Designing a minibinder for an arginine ringed by glutamates

An arginine stands on a helix at the centre of this site, with glutamates around it and a hydrophobic patch alongside. It belongs to the target, a bifunctional nicotinamide mononucleotide adenylyltransferase/ADP-ribose pyrophosphatase from Pseudomonadota, possibly represented here by a single domain. All structures and binding outcomes below are computed predictions, not measurements.

Target sequence: MNYPRVGIGVLIFNNNKLLLGQRLGEHGHLTWGPPGGHLELGETFEMCAIRETQEETGLIISSPKVVAITNDVFDKERKHYVSIFLKAEYPSNQAIHIMEHDKVISWQWFSLHSLPEPLFLPLEHLIQEGYFMHNKGVTQYSSY

Starting binder, 69 residues: MSPEARRLIRRLRQFARALREVYPDDPERRARGLRAFLRTALRRLGDNPPDRRAFLAAFRRVLRAARRR

Backbone model:
Amino acid sequence: MNYPRVGIGVLIFNNNKLLLGQRLGEHGHLTWGPPGGHLELGETFEMCAIRETQEETGLIISSPKVVAITNDVFDKERKHYVSIFLKAEYPSNQAIHIMEHDKVISWQWFSLHSLPEPLFLPLEHLIQEGYFMHNKGVTQYSSY
Amino acid sequence: MSPEARRLIRRLRQFARALREVYPDDPERRARGLRAFLRTALRRLGDNPPDRRAFLAAFRRVLRAARRR
């Protein structure tokens, strides 16, 4: 792999809880991360966020907004991603499904004060950079 | 058509509506997003001519609607 890839992570919030799934795959295996995936040719970040969220959870989000970028080197897996995080609100009239059983074990809601371990590296980096440190959780971050 | 193709067509229509909300005044971006969706959907359907034909028919209709200003 000669170049970094672009990844999309979608931070979906419901009453200050974040949607996370336990990952299955070549990188981040068994770590907890948001819905997301690779940016495909021709997509905007928002298009990718909507598509990946639907593919993995069945949820149809609207108006996702870019809120952060992390630079994530997975040394052991020899992978490198620039991860673009978008924020979206949970569409409360929709059920969450495990749409891709070979990629995610389960989807669960977590309080920002009780996040599961281990976290997917890009999400861990996002937290280390203080994204969630601005008072009262995600709502204040998404006020951009 | 198979249950998988029916589900993908339903998702295509939902995705198209979401793109209209995000890009209400940009039919070119809506079309671009739909073409990206097509690419991933065809991989999931594999080589099943009736399913691919049904999906492509729905796609053409949705794409035409998305390009309308």
């Amino acid at each position: 792999m000669n170049y970094p890839r672009v990844g999309i992570g979608v931070l979906i919030f419901n009453n200050n809880k974040l949607l996370l799934g336990q990952r299955l795959g070549e990188h981040g295996h068994l770590t907890w991360g948001p819905p997301g995936g690779h940016l495909e040719l021709g997509e905007t970040f928002e298009m990718c966020a909507i598509r990946e969220t639907q593919e993995e959870t069945g949820l149809i989000i609207s108006s996702p907004k870019v809120v952060a970028i992390t630079n994530d080197v997975f040394d052991k897996e020899r992978k490198h991603y620039v991860s673009i995080f978008l924020k979206a609100e949970y569409p409360s009239n929709q059920a969450i499904h495990i749409m891709e059983h070979d990629k995610v074990i389960s989807w669960q809601w977590f309080s920002l004060h009780s996040l599961p371990e281990p976290l997917f590296l890009p999400l861990e980096h996002l937290i280390q950079e203080g994204y969630f440190m601005h008072n009262k959780g995600v709502t204040q971050y998404s006020s951009y | 058509m198979s249950p998988e193709a029916r589900r993908l067509i339903r998702r295509l229509r939902q995705f198209a509506r979401a793109l209209r909300e995000v890009y209400p005044d940009d039919p070119e971006r809506r079309a671009r997003g739909l073409r990206a969706f097509l690419r991933t959907a065809l991989r999931r359907l594999g080589d099943n001519p009736p399913d691919r034909r049904a999906f492509l028919a729905a796609f053409r209709r949705v794409l035409r609607a998305a390009r309308r200003r």

The binder meets the target mainly through its first two helices. Each design is made from the best so far, the incumbent, and compared with it.

Arg43, on the binder's second helix, forms a salt bridge with target Glu40. Assume R43Y is introduced. Is binding predicted to drop? Yes, sharply, and the starting design stays. The variant cannot be placed reliably on the target, so its contacts cannot tell us whether the missing charge or the added ring is responsible.

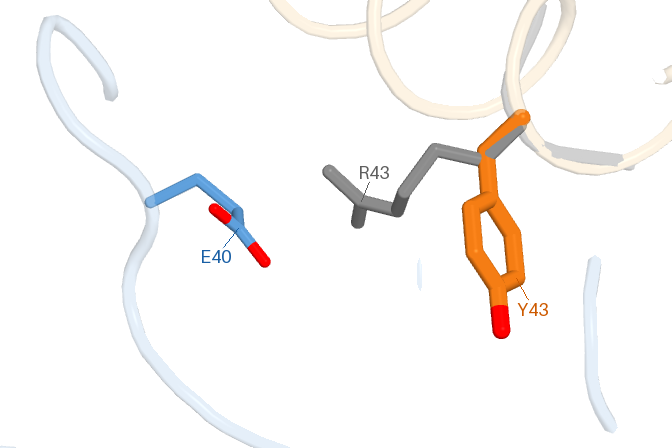
R43Y near target Glu40, with the variant laid onto the earlier pose, the old side chain gray, the new one orange and the target residue blue. The close-ups each come from a single predicted structure, whose polar contacts are dashed; the text follows the consensus of the predictions, so the two can differ.

F37I/R43K changes the same arginine along with binder Phe37, which rests against target Arg51. Does this variant retain less predicted affinity than the incumbent? No, about the same, and neither substitution is kept. Ile37 still meets Arg51, while Lys43 finds no lasting partner. The binder shifts, its Arg11 trading target Gln54 for a salt bridge with Glu100. The bridge from position 43 seems dispensable, at least in this pose.

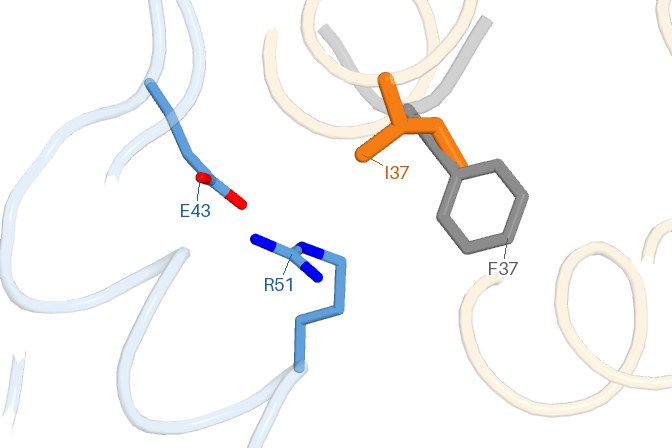
F37I beside target Glu43 and Arg51, with the old binder laid onto the new pose.

Binder Arg7 has no steady hold on the target, while Thr40 lies against target Arg51 and hydrogen-bonds to Glu55. Is R7L/T40R predicted to be worse at binding? No, it is better, and it becomes the incumbent. Leu7 grazes target Met99, and Arg40 forms salt bridges with target Glu40 and Glu55. These attractions probably outweigh the repulsion from nearby Arg51, though the gain cannot be divided between the substitutions.

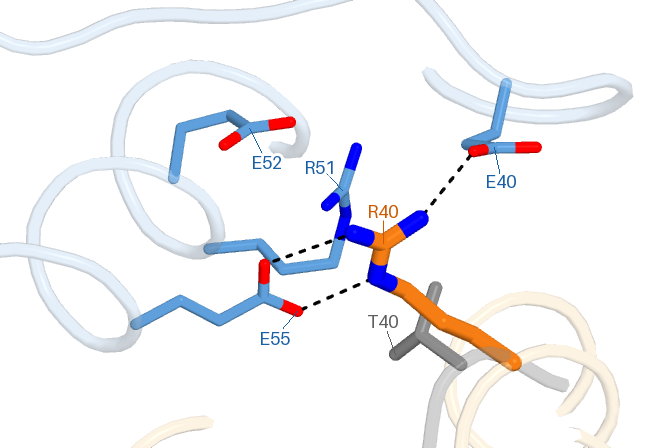
T40R among target Glu40, Arg51, Glu52 and Glu55.

Val22, at the end of the binder's first helix, brushes target Glu46, Ile50 and Ser63. Is V22F expected to increase affinity? No, a decrease is expected, so valine stays. The ring settles against target Glu46, Ser63 and Pro64. Covering this largely polar edge may cost its side chains their contact with water for little return.

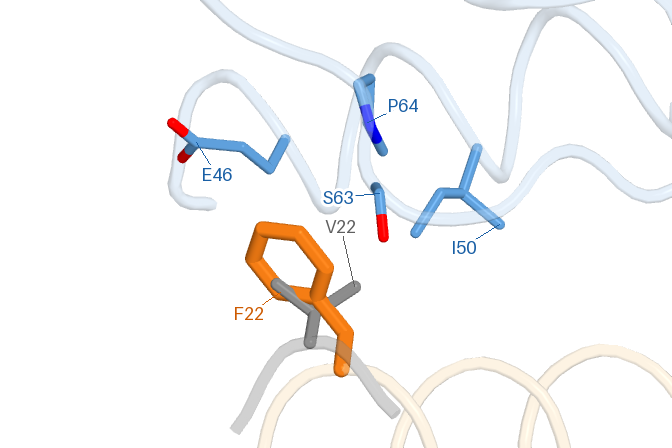
V22F with target Glu46, Ile50, Ser63 and Pro64.

Arg39, on the binder's second helix, hydrogen-bonds to the backbone of Leu41 in a target loop. Does R39K weaken the modelled interaction? Yes, greatly, and it is discarded. Lys39 makes no stable contact, and binder Arg11 also lets go of target Glu55. Since the charge is unchanged, arginine's reach and hydrogen-bonding geometry are probably what count.

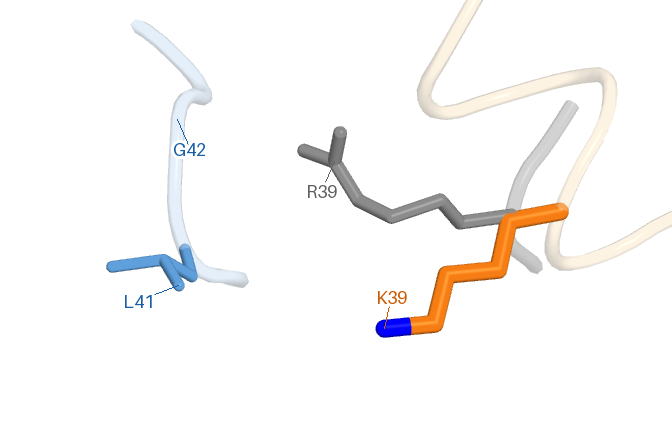
R39K beside target Leu41 and Gly42.

Binder Phe15 lies on target Met47, Ile50 and Arg51. On the binder's second helix, Ala36 skims target Leu41 and Glu43, and Phe37 now just reaches target Gln54. Assume F15Y/A36V/F37L is introduced. Is binding predicted to drop? No, it is predicted to rise, and all three are carried forward. Tyr15 keeps Ile50 and Arg51, Val36 fits against target Glu40 and Glu43, and Leu37 meets Arg51. A closer fit around the central arginine may explain the gain, which comes even though binder Arg43 loses its salt bridge.

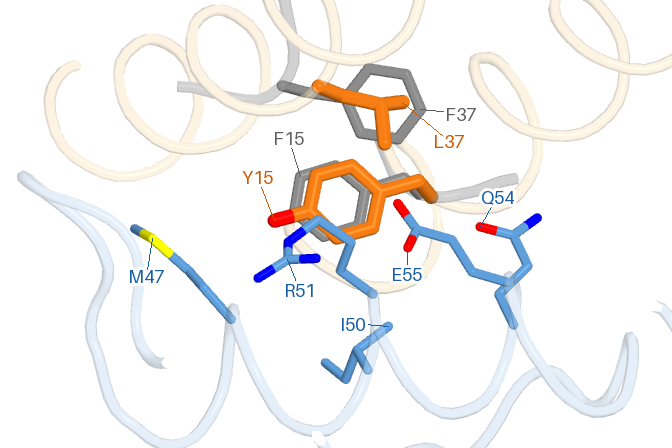
F15Y and F37L with target Met47, Ile50, Arg51, Gln54 and Glu55.

Binder Glu21 and Arg44 make only glancing contact with target Ser62 and Glu100, respectively. Does E21L/R44Q retain less computed affinity? No, roughly the same, and the incumbent stands. Leu21 still skims Ser62, Gln44 has no regular partner, and binder Arg43 regains its bridge to target Glu40. Both substituted positions appear peripheral.

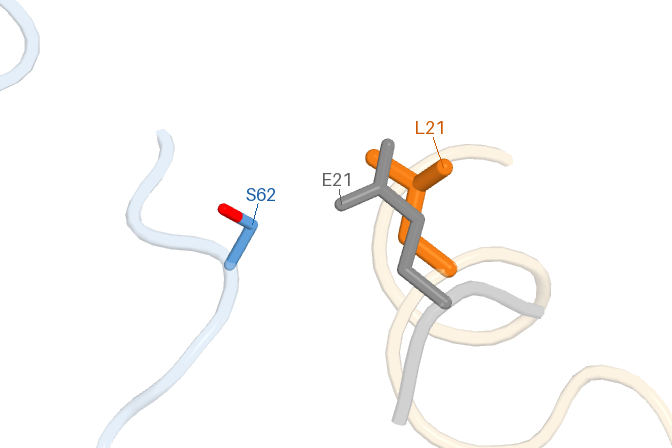
E21L next to target Ser62.

V22Y/R40K replaces the binder's lightly engaged Val22 and its Arg40, which bridges to target Glu40 and Glu55. Is this variant predicted to be worse at binding? Yes, worse, and it is set aside. Tyr22 lies on target Glu46, Ser63 and Pro64, hydrogen-bonding to the proline's backbone. Lys40 keeps Glu40 but loses Glu55 while remaining near the like charge of target Arg51. Either that loss or another ring at position 22 could be responsible.

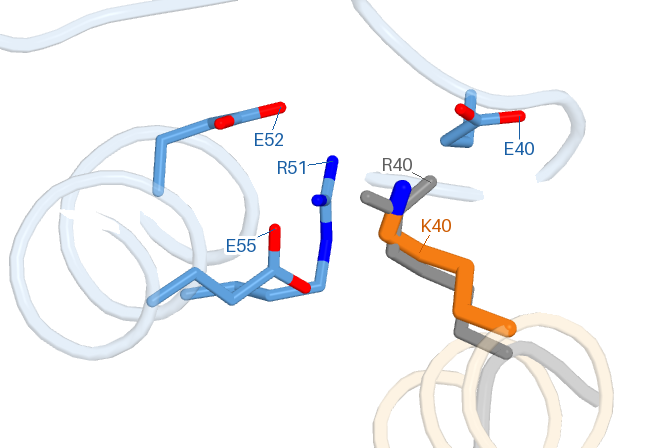
R40K among target Glu40, Arg51, Glu52 and Glu55.

Binder Tyr15 covers target Ile50 and Arg51, while binder Arg40 spans the neighbouring glutamates. Is Y15F/R40S expected to increase affinity? No, a large decrease is expected, and the incumbent stays. Phe15 covers the same residues, but Ser40 offers only a hydrogen bond to target Glu55. The lost salt bridges are a plausible cause, although the missing tyrosine hydroxyl may contribute.

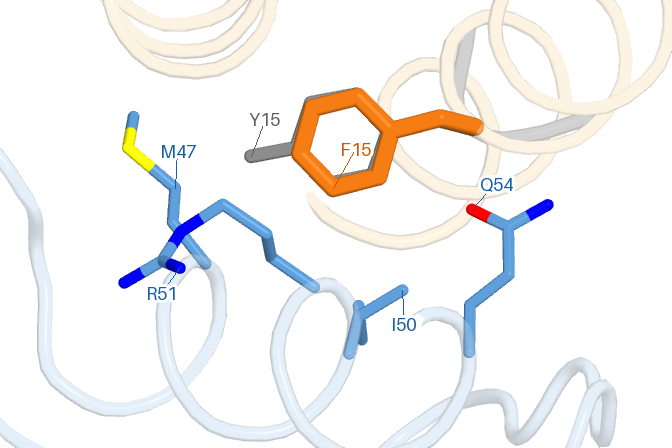
Y15F with target Met47, Ile50, Arg51 and Gln54.

Binder Arg11 leans on target Gln54 and hydrogen-bonds to it through its own backbone. Binder Arg32 bonds to the backbone of target Gly42, and binder Arg44 brushes target Glu100. Does R11P/R32E/R44K weaken the predicted interaction? Yes, and none is kept. Pro11 retains the backbone bond without the packing, Glu32 loses its hydrogen bond, and Lys44 only grazes target Glu55 and Glu100. Proline may strain the helix, and glutamate cannot donate a hydrogen bond as arginine does, but their effects are not separated here.

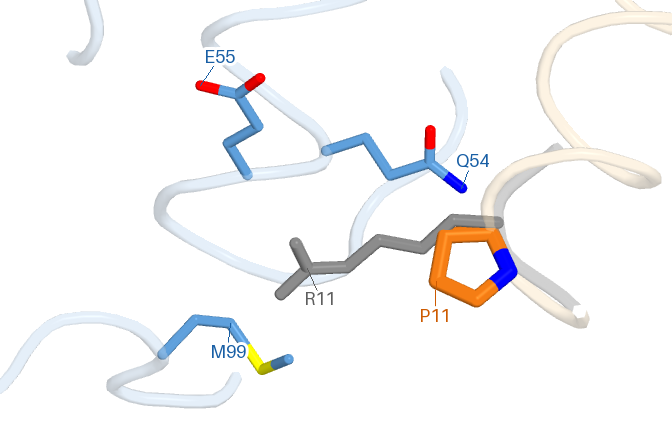
R11P near target Gln54, Glu55 and Met99.

Tyr23, in the loop after the binder's first helix, hydrogen-bonds to target Thr44 and rests on Met47. Binder Arg29 and Arg44 lightly touch target Met47 and Glu100, respectively. Suppose Y23V/R29K/R44M is introduced. Is binding predicted to drop? Yes, steeply, so the incumbent remains. Val23 scarcely reaches Met47, Lys29 moves against Thr44 and Met47, and binder Met44 skims target Glu55. Losing the tyrosine's ring and hydrogen bond is a likely cause, though not isolated.

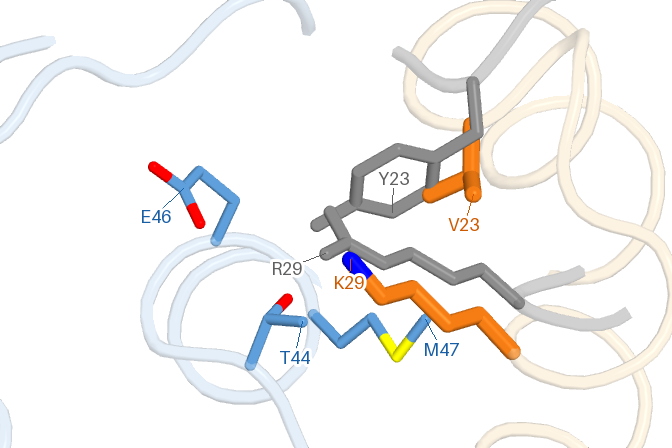
Y23V and R29K with target Thr44, Glu46 and Met47.

Y15F alone removes just the hydroxyl from the binder ring that covers target Ile50 and Arg51. Does this variant retain less predicted affinity? Yes, it retains less, so tyrosine stays. Phe15 has the same partners, but binder Leu37 comes away from Arg51. The hydroxyl has no hydrogen bond to the target in the incumbent, so its benefit may be indirect, perhaps through the neighbouring packing.

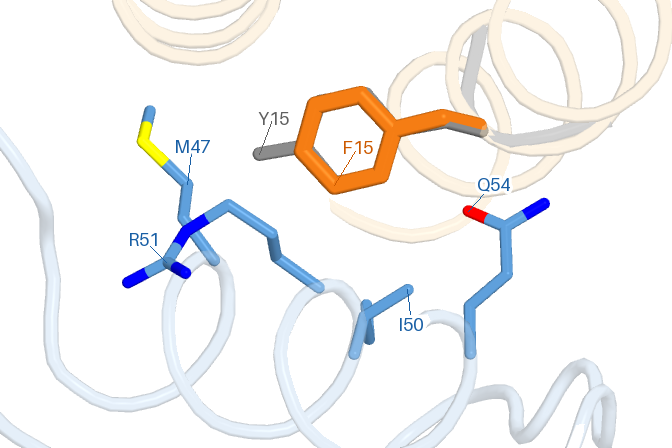
Y15F beside target Met47, Ile50, Arg51 and Gln54.

Binder Leu37 and Arg40 both press on target Arg51, and Arg40 also pairs with target Glu40 and Glu55. Is L37Q/R40Q modelled as worse at binding? Yes, worse, and both substitutions are dropped. Gln37 only brushes target Arg51 and Gln54, while Gln40 rests on Glu40 without any salt bridge. Relieving the repulsion from Arg51 apparently does not repay the lost attraction and packing.

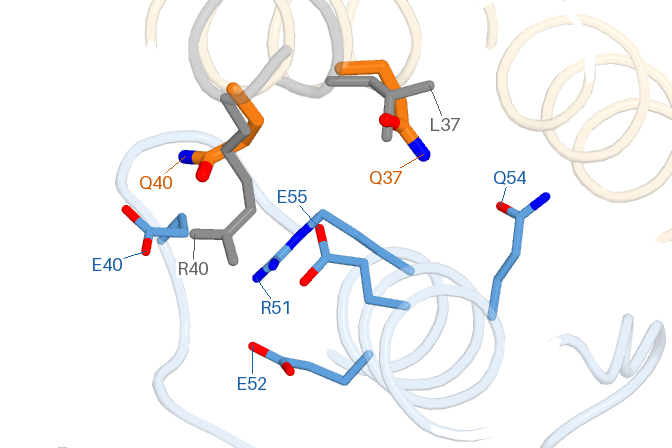
L37Q and R40Q among target Glu40, Arg51, Glu52, Gln54 and Glu55.

Binder Arg11 lies along target Gln54, its backbone hydrogen-bonded to that residue. Is R11M expected to increase affinity? Yes, an increase is expected, and this design becomes the incumbent. Met11 keeps the backbone bond and fits against both target Gln54 and Glu55, while binder Arg40 gains a salt bridge to target Glu52. A flexible, uncharged chain seems to suit the carbon portions of these polar side chains, and may help Arg40 settle.

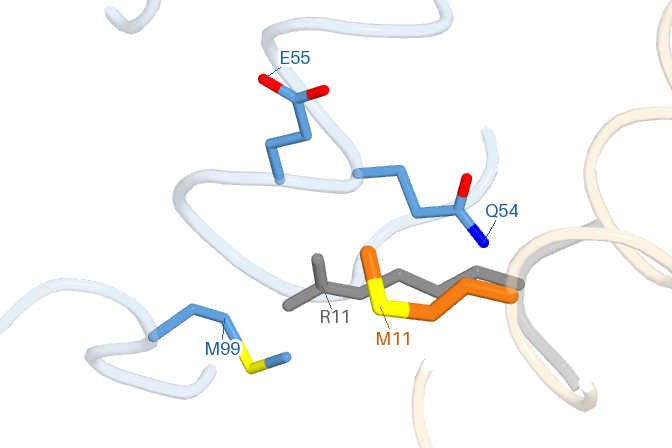
R11M near target Gln54, Glu55 and Met99.

Binder Arg44 now has no persistent contact with the target. Does R44K weaken the computed interaction? No, it is essentially unaffected, and arginine stays. Lys44 does form a salt bridge with target Glu100, but at the rim of the interface, competition from water may leave such a pair worth little.

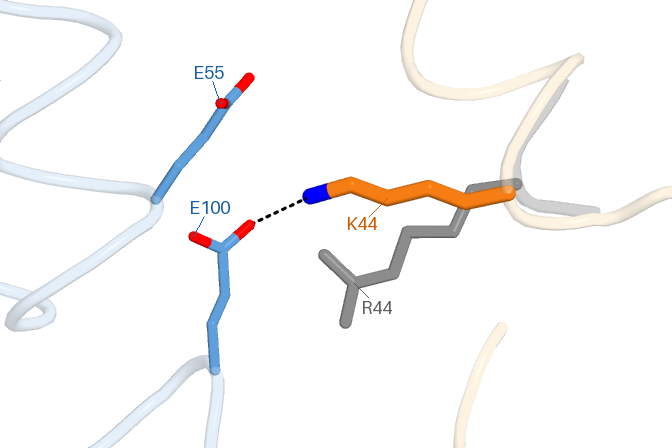
R44K with target Glu55 and Glu100.

Pro49, on the binder's third helix, does not engage the target. Assume P49Q is introduced. Is binding predicted to drop? No, it is predicted to stay about level, and the incumbent is kept. Gln49 finds no partner either, presumably because it lies too far from the interface.

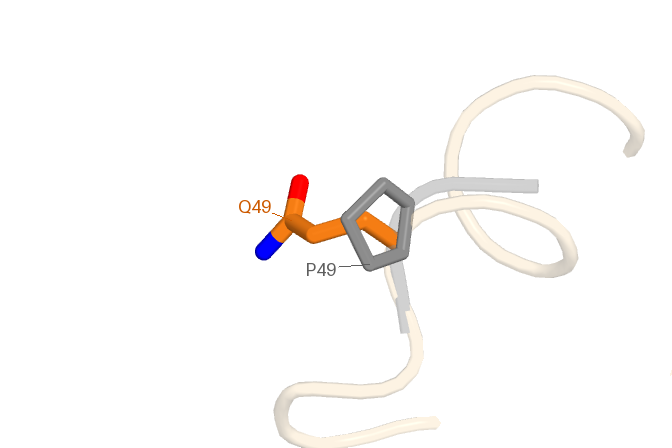
P49Q, with no target residue close enough to be drawn.

Leu19, on the binder's first helix, just reaches target Met47. Does L19Y retain less predicted affinity? Yes, far less, so leucine stays. Tyr19 lies against target Met47 and Ile50, and new hydrogen bonds appear elsewhere. However, binder Leu7 leaves target Met99, and binder Met11 loses its bond to target Gln54 and its contact with Glu55. The larger ring probably levers the early part of the helix out of place.

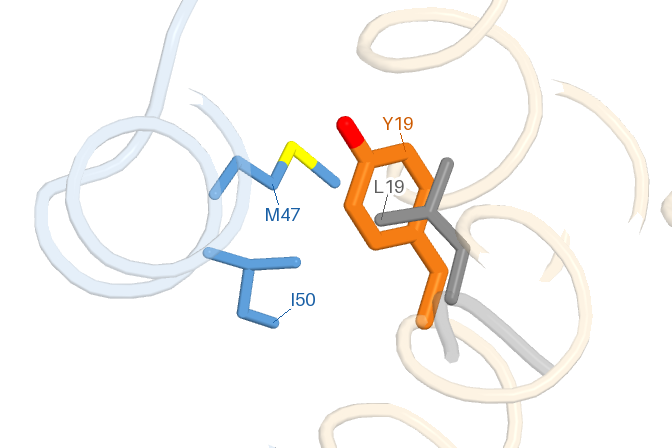
L19Y beside target Met47 and Ile50.

The best design overall carries R7L/R11M/F15Y/A36V/F37L/T40R. It is predicted to bind far better than the start, and its interface is modelled with confidence.

Final sequence: MSPEARLLIRMLRQYARALREVYPDDPERRARGLRVLLRRALRRLGDNPPDRRAFLAAFRRVLRAARRR

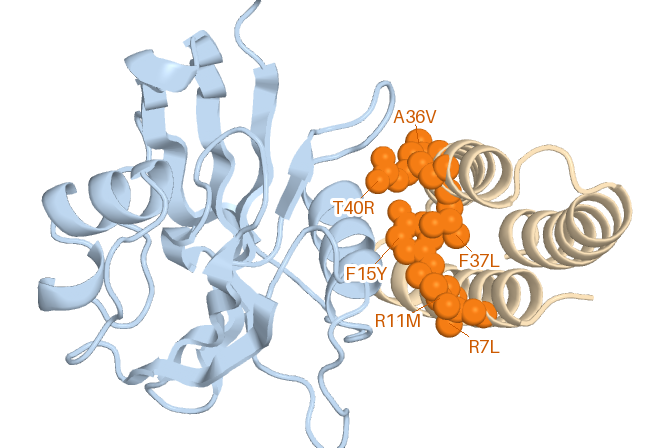
The whole final complex, with the target pale blue, the binder pale orange and the side chains that differ from the start as orange spheres.

Against this target, the predictions favor a binder that packs around Arg51 while pairing with the glutamates beside it. That means arginine at binder position 40, reaching target Glu40, Glu52 and Glu55, and tyrosine rather than phenylalanine at 15, over target Ile50 and Arg51. Methionine is favored at 11, against target Gln54 and Glu55. Binder Leu7, Val36 and Leu37 add nonpolar packing, although they, like Arg40, are tested only in combinations. The target loop from Leu41 to Thr44 appears to want hydrogen bonds, most clearly from binder Arg39 and probably from Arg32 and Tyr23 too.

The predictions disfavor aromatic rings at binder positions 19, 22 and 43, and lysine at 39. Combinations that shorten Arg40, shrink Tyr23, or pair proline at 11 with glutamate at 32 also fare badly. The substitutions tried at 21, 44 and 49 offer no evident gain. Extra contact alone is a poor guide, especially when it lies at the rim or displaces contacts the binder already has.